# A nanobody on the helices of a Chloropicon LYR protein

Our starting design is a 118-residue nanobody, set against the helices of a Complex 1 LYR protein domain-containing protein from Chloropicon. Every structure and binding effect here is a computed prediction, with no experiment behind it.

Here is the target: MASSTQVGHLFRQYMRAAQKFPDVNVREFLKRRGREEFRKHANETDGTKLKKIITEGEKSIAMIERTSLVYGIYAPKHPSVLMK

And here is the starting binder: QVQLQESGGGLVQPGGSLRLSCAASGSISTMLRSGWYRQVPGKERELVATILFFGYATFADSARGRFTISRGNAKNTVYLQMNNLKPEDTAVYYCWSIFRGSSTPPTWGQGTQVTVSS

Backbone model:
Amino acid sequence: MASSTQVGHLFRQYMRAAQKFPDVNVREFLKRRGREEFRKHANETDGTKLKKIITEGEKSIAMIERTSLVYGIYAPKHPSVLMK
Amino acid sequence: QVQLQESGGGLVQPGGSLRLSCAASGSISTMLRSGWYRQVPGKERELVATILFFGYATFADSARGRFTISRGNAKNTVYLQMNNLKPEDTAVYYCWSIFRGSSTPPTWGQGTQVTVSS
């Protein structure tokens, strides 16, 4: 059963994931967005809605962590004989 | 396999606008990072814009203030809105994406021609 304690834990997990992002501008963007999203749900009491918030939040954290790993990968130059 | 297809290119006068689309098809997972490169023949590709899955976007100096990048509601399409186009924006524009399914190297589209001329 989802609860406000779980939402608080989720928010802290989110902020830890955001802090690990290698670019300072992206870190600050993620932190600002996270605070805004947490505020929107601070007074939510409906158990079904809380479950959705937790589930979507866990997905977002996983994708942020994956994106952090691939962030430094730029698209390689498109293969072209004429460019080399 | 995932495929990317660009559309929306064409001929436009200086000061005009174009909207490029990049649609993913096939075994689609989340586009973690996407973007647009452009290439003038005989020159190296120039990164134009990127977007992360949560909406954070970056732009080359040449595009900042004139272009915007966005994702479609279904999250399998990326758009480049190009305003106040200039002759130096003439190039082939390529879409690329890195998918959650470990697309290394990134997936590329075939390109769409943008020509800005009187």

Numbering runs sequentially along each chain, without an antibody scheme. The binder's CDR2 lays L52, F53, F54 and Y56 on a mostly nonpolar surface that includes target F21, V26, F29, I64 and Y71. CDR1 touches target M63 and R66, CDR3 reaches target M63 and I73, and framework E44 pairs with target K77.

Each trial edits the binder and is compared with the best design so far, the parent sequence.

## CDR2 and the edge at target R66

We begin with F54->R/Y56->R. F54 lies among target F21, V26, F29, L30 and I64, its backbone hydrogen-bonded to target R33, while Y56 covers target N25, V26 and F29. With the parent sequence as the baseline, the pair sharply lowers predicted affinity. No reliable pose emerges, plausibly because charges now face an oily patch. We keep the starting design.

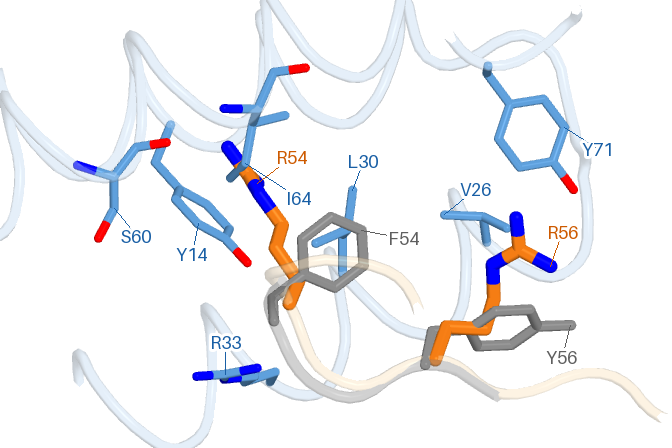
F54->R/Y56->R overlaid on the parent pose near target V26, L30 and I64, with old side chains gray, new ones orange and target residues blue. The close-ups each come from a single predicted structure, whose polar contacts are dashed; the description keeps to bonds found in a majority of the models.

Next is R100->D/T104->P, in CDR3. R100 rests on target M63, and T104 grazes target I73. For this binder, the pair helps predicted binding. The pose shifts, D100 forms a salt bridge with target R66, and P104 has no stable contact. F54 gains target T67, while F53 loses target I64. Offering an acid to an arginine is the likely benefit, though neither edit is tested alone. Both carry forward.

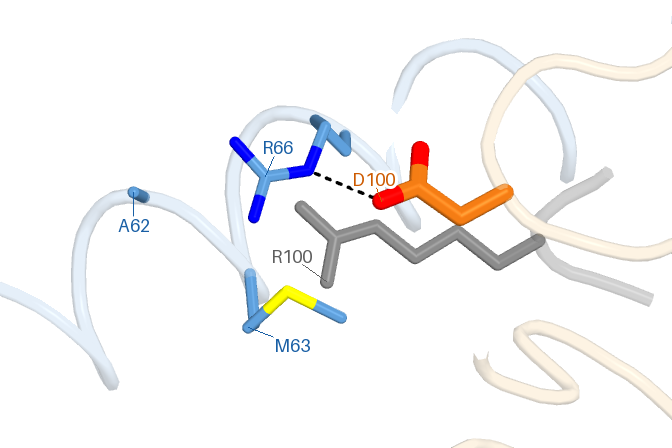
R100->D beside target A62, M63 and R66.

Now take T30->E/L32->F, in CDR1. Both old residues touch target M63, and L32 also meets target R66. The prediction is a large regression from the parent sequence, with no dependable placement. The ring may crowd the helix, or the acid may suit the methionine poorly. Neither edit stays.

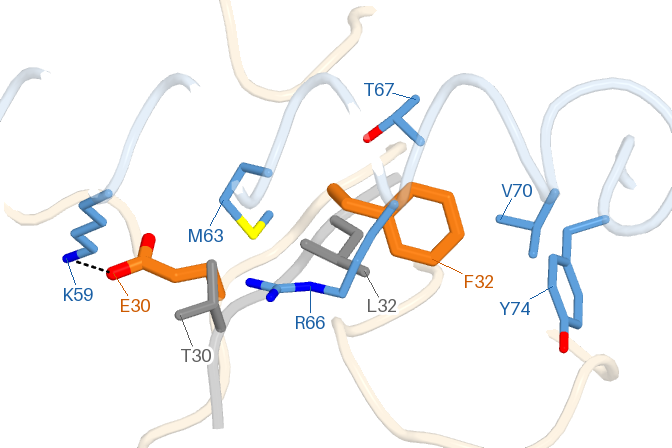
L32->F and T30->E near target M63, R66, T67 and V70.

## Around target T67 and Y74

Consider F53->S/S103->G. By now F53 touches only target M63, and S103 has no lasting partner. Predicted binding with this pair improves. In a shifted pose, S53 still meets target M63 and adds a hydrogen bond to target T67, while G103 stays clear. A small polar group may fit here better than a ring, although glycine could also help the loop settle. This becomes the parent sequence.

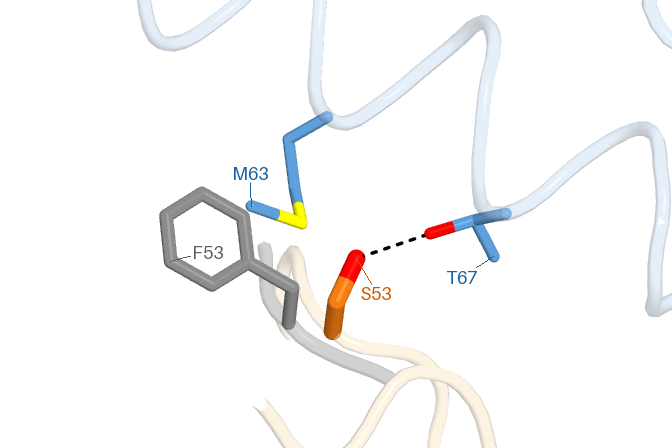
F53->S with target M63 and T67.

Then comes R33->M/P105->E. The binder's R33 lies against target Y71, and P105 makes no regular contact. The computed change in binding is an increase. M33 reaches both target Y71 and Y74, and E105 forms a salt bridge with target K77. As the pose adjusts, W96 and P106 also meet target Y74, and framework L47 meets target V81. Nonpolar packing and charge pairing could both contribute. We carry both edits forward.

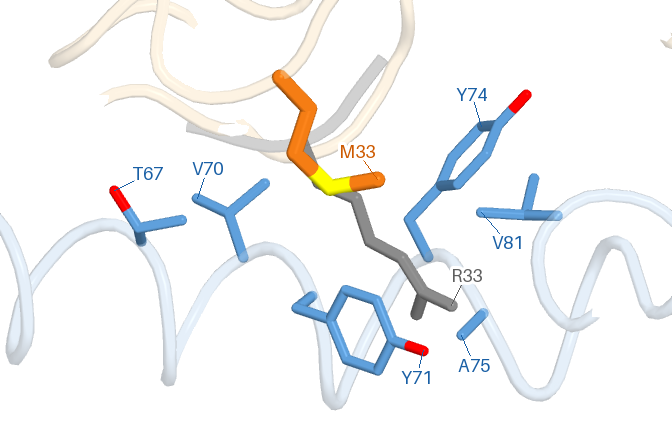
The binder's R33->M among target V70, Y71 and Y74.

## The CDR2 aromatics

We turn to Y56->L/F59->N. Y56 spans target N25, V26 and F29, whereas F59 only brushes target K84. Per the model, the pair greatly lowers affinity, and no convincing complex forms. Y56 has more contact to lose, so perhaps leucine cannot replace its flat face. The parent sequence stands.

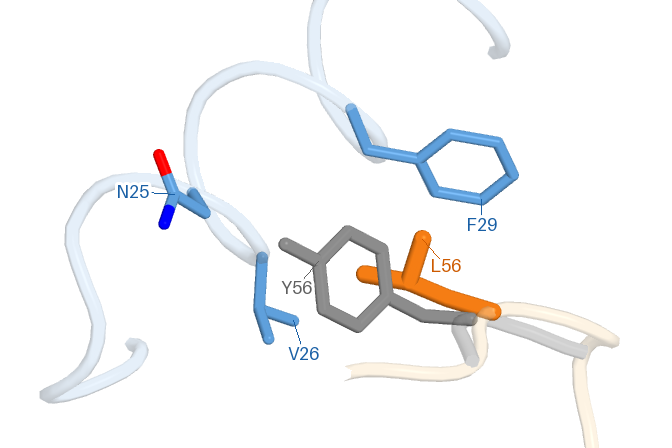
Y56->L beside target N25, V26 and F29.

The next trial is M33->E/F54->D. M33 sits on target Y71 and Y74, and F54 occupies the patch around target F21, L30 and I64. Against the parent sequence, predicted affinity falls steeply, and the binder finds no trustworthy pose. Burying acids on these surfaces would mean stripping away their water, a likely reason. We drop both.

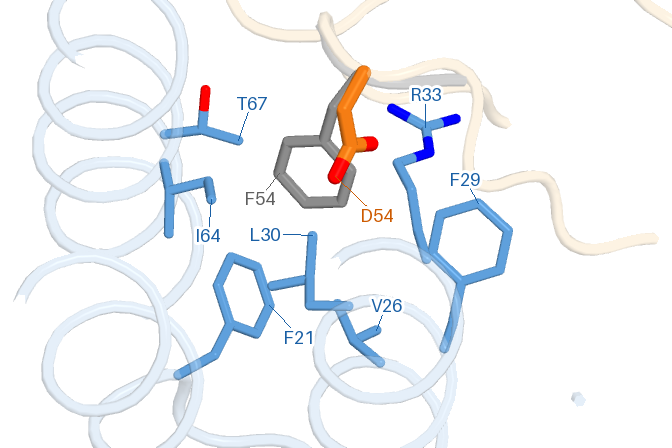
F54->D superimposed on the parent pose, among target F21, V26, L30, R33 and I64.

With F54->R/I98->V, we change that same phenylalanine and shorten an isoleucine that touches target V70 and Y74. For this binder, the pair severely hinders predicted binding. The placement is unreliable, so we move on without it. Either charge at 54 has now accompanied a large loss, which suggests a nonpolar site, though the partner edits may share the blame.

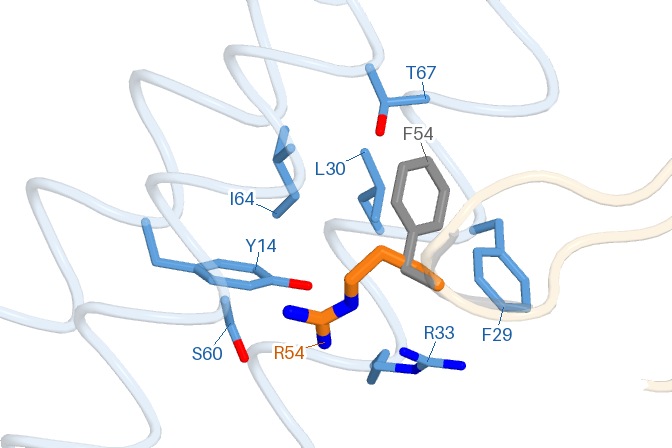
F54->R superimposed on the parent pose, near target L30, R33 and I64.

Now for S53->H/Y56->F. S53 touches target M63 and hydrogen-bonds to target T67, and Y56 covers target N25, V26 and F29. This is a predicted regression from the parent sequence, which we retain. H53 keeps the hydrogen bond, and F56 keeps the tyrosine's partners. However, L52 and F54 lose target T67, and L32 trades target V70 for M63. Histidine's bulk may displace its neighbours, or the missing hydroxyl at 56 may matter.

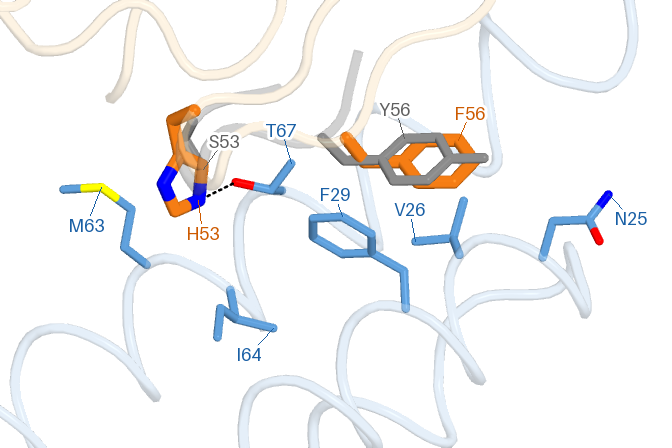
Y56->F and S53->H with target N25, V26, F29, M63 and T67.

## The leucines of CDR1 and CDR2

Take L32->V/G55->F. L32 lies on target R66 and V70, while G55 skims target F29. Predicted binding with these edits worsens. V32 touches target T67 and V70 but no longer R66, and F55 finds no steady partner. Valine may be too short, or the loop may need glycine's flexibility. Neither is kept.

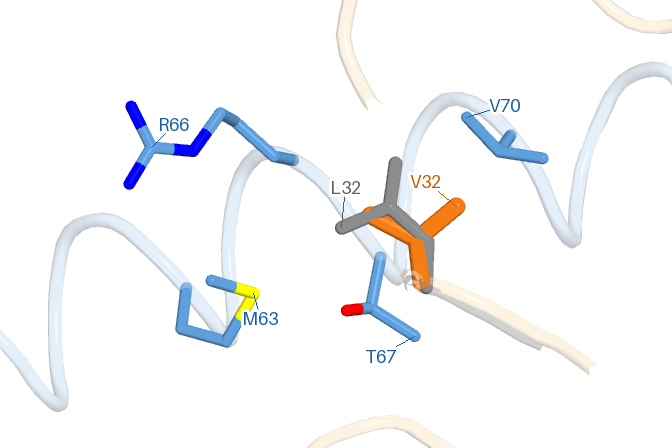
L32->V beside target R66, T67 and V70.

Next we have L32->Y/L52->V. Here the leucine on target R66 and V70 grows, while L52, which touches target F21, V26, T67 and Y71, shrinks. The computed effect is a large decrease in binding, without a credible pose. Valine could leave a gap between the helices, or tyrosine could crowd them. The parent sequence stays.

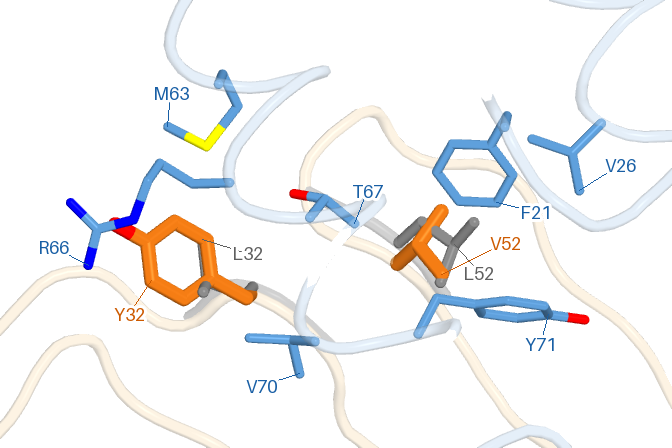
L32->Y and L52->V with target F21, V26, R66, V70 and Y71.

In L52->S/P106->F, that same L52 changes together with a proline resting on target Y74. Per the model, affinity drops heavily, and the pose is uncertain. Serine lacks leucine's oily reach, consistent with 52 filling a nonpolar space, but replacing proline could also reshape CDR3. We set both aside.

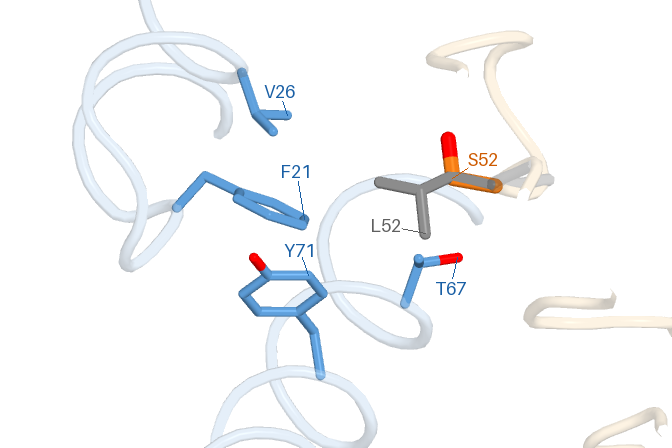
L52->S placed on the parent pose, among target F21, V26, T67 and Y71.

## CDR2 and its neighbours

Now consider T30->M/Y56->V. T30 touches target M63, and Y56 lies over target N25, V26 and F29. Relative to the parent sequence, the pair strongly lowers predicted affinity, leaving no well-defined complex. As with leucine, a nonpolar chain may be a poor substitute for the ring at 56, although M30 could contribute. Neither carries forward.

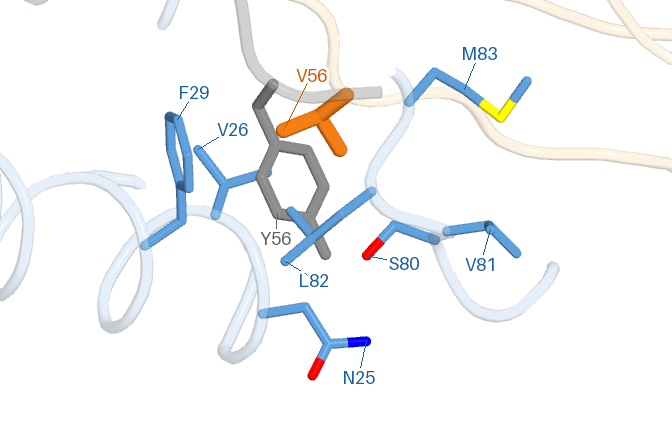
Y56->V with target N25, V26 and F29.

Then we have F54->I/F59->H, changing the ring in the nonpolar patch and the one grazing target K84. For this binder, the pair hinders predicted binding. I54 keeps target F21, L30, I64 and the backbone bond to target R33, and adds target M63, but loses target V26, F29 and T67. H59 makes no lasting contact. Isoleucine seems to have suitable chemistry but too little reach. We keep the parent sequence.

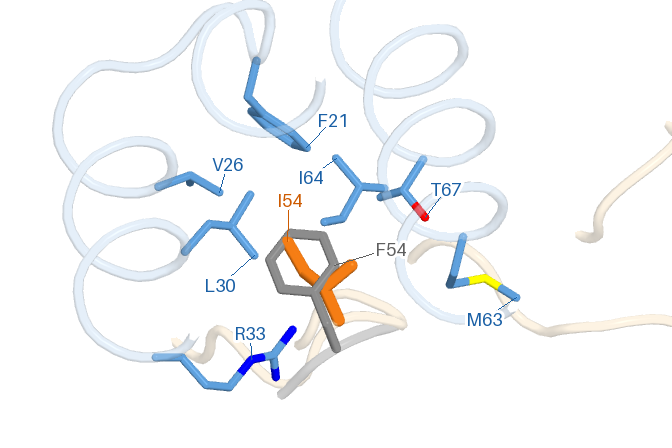
F54->I among target F21, V26, L30, M63 and I64.

Next, L32->Y/Y56->F revisits the residues on target R66 and V70 and on target N25, V26 and F29. The model predicts a regression, so the parent sequence remains. Y32 adds target M63 and T67 and hydrogen-bonds to target R66, while F56 keeps its partners. Yet D100 loses its packing against target R66, and L52 loses target T67. Tyrosine may gain at its neighbours' expense, though Y56->F could also be responsible. Since a pose survives with Y32 here, L52->V looks the likelier cause of the earlier collapse.

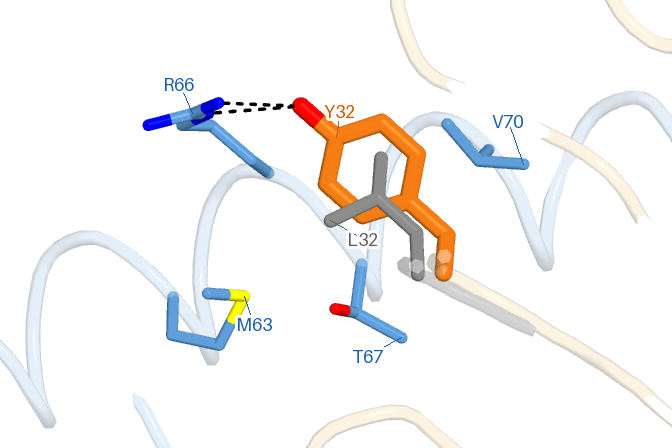
L32->Y against target M63, R66, T67 and V70.

Take G55->L/I98->G. G55 lightly touches target F29, and I98 sits against target V70 and Y74. Predicted binding worsens greatly, with no reliable arrangement. Glycine at 98 removes a nonpolar side chain, and leucine at 55 may strain CDR2. Both are discarded.

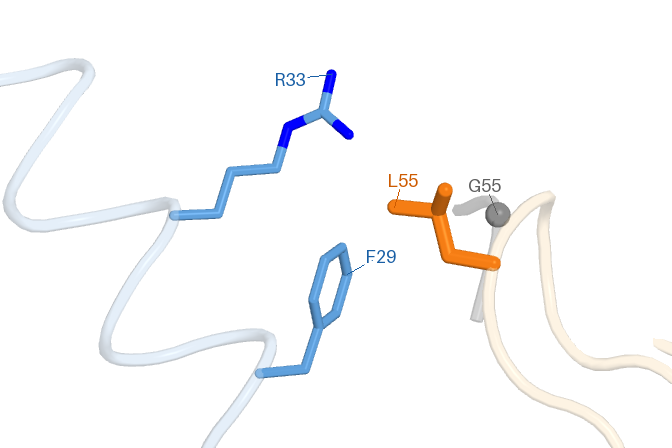
G55->L near target F29 and R33.

We come to G55->V/Y56->R, at adjacent residues that both meet target F29, with Y56 also on target N25 and V26. The computed change is a steep decrease in binding, and the pose is unresolved. A branched residue may distort the turn, while arginine brings charge to a largely nonpolar surface. The parent sequence is unchanged.

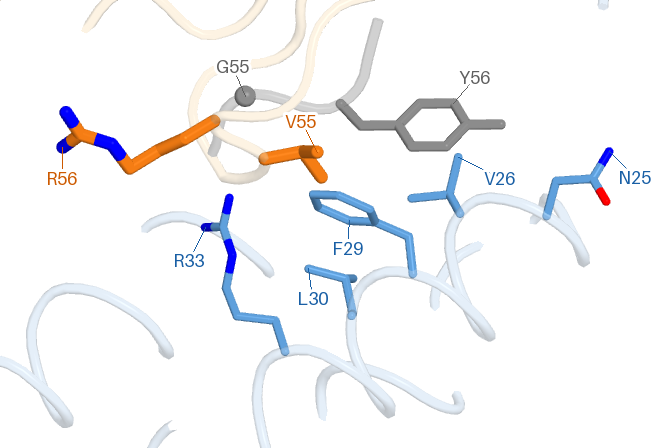
Y56->R and G55->V overlaid on the parent pose, near target N25, V26 and F29.

## What this target wants

The best design overall carries R33->M/F53->S/R100->D/S103->G/T104->P/P105->E. Its predicted binding is far better than the start's, and its interface is modelled with confidence.

Here is its sequence: QVQLQESGGGLVQPGGSLRLSCAASGSISTMLMSGWYRQVPGKERELVATILSFGYATFADSARGRFTISRGNAKNTVYLQMNNLKPEDTAVYYCWSIFDGSGPEPTWGQGTQVTVSS

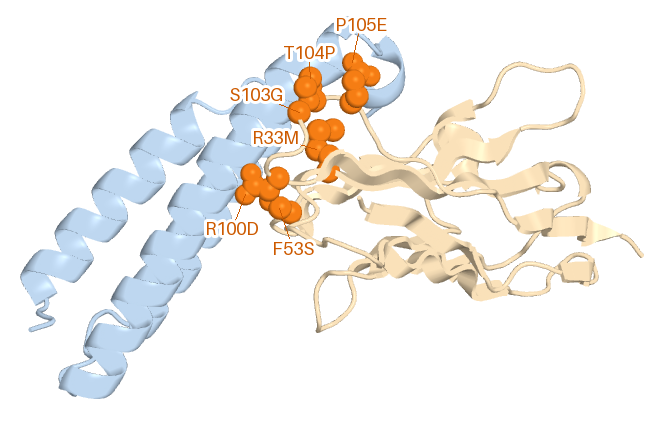
The final complex, with the target pale blue, the binder pale orange and side chains that differ from the start as orange spheres.

Because the edits come in pairs, preferences at single positions are inferences. The predictions favor a nonpolar CDR2 core: leucine at 52, phenylalanine at 54 and tyrosine at 56, together covering target F21, V26, F29, L30 and Y71. Between them, they favor a small hydrogen-bonding serine at 53, facing target T67, and glycine at 55.

Alongside, they favor binder L32, M33, W96, I98 and P106 over target V70, Y71 and Y74, with T30 on target M63. Acids suit the edges, where D100 pairs with target R66 and E105 with target K77.

They disfavor charge at 54 or 56, smaller residues at 52, 54, 56 or 98, and added bulk at 30, 32, 53 or 55. In these models, a new contact is no guarantee of improvement, so watch what the neighbouring residues give up.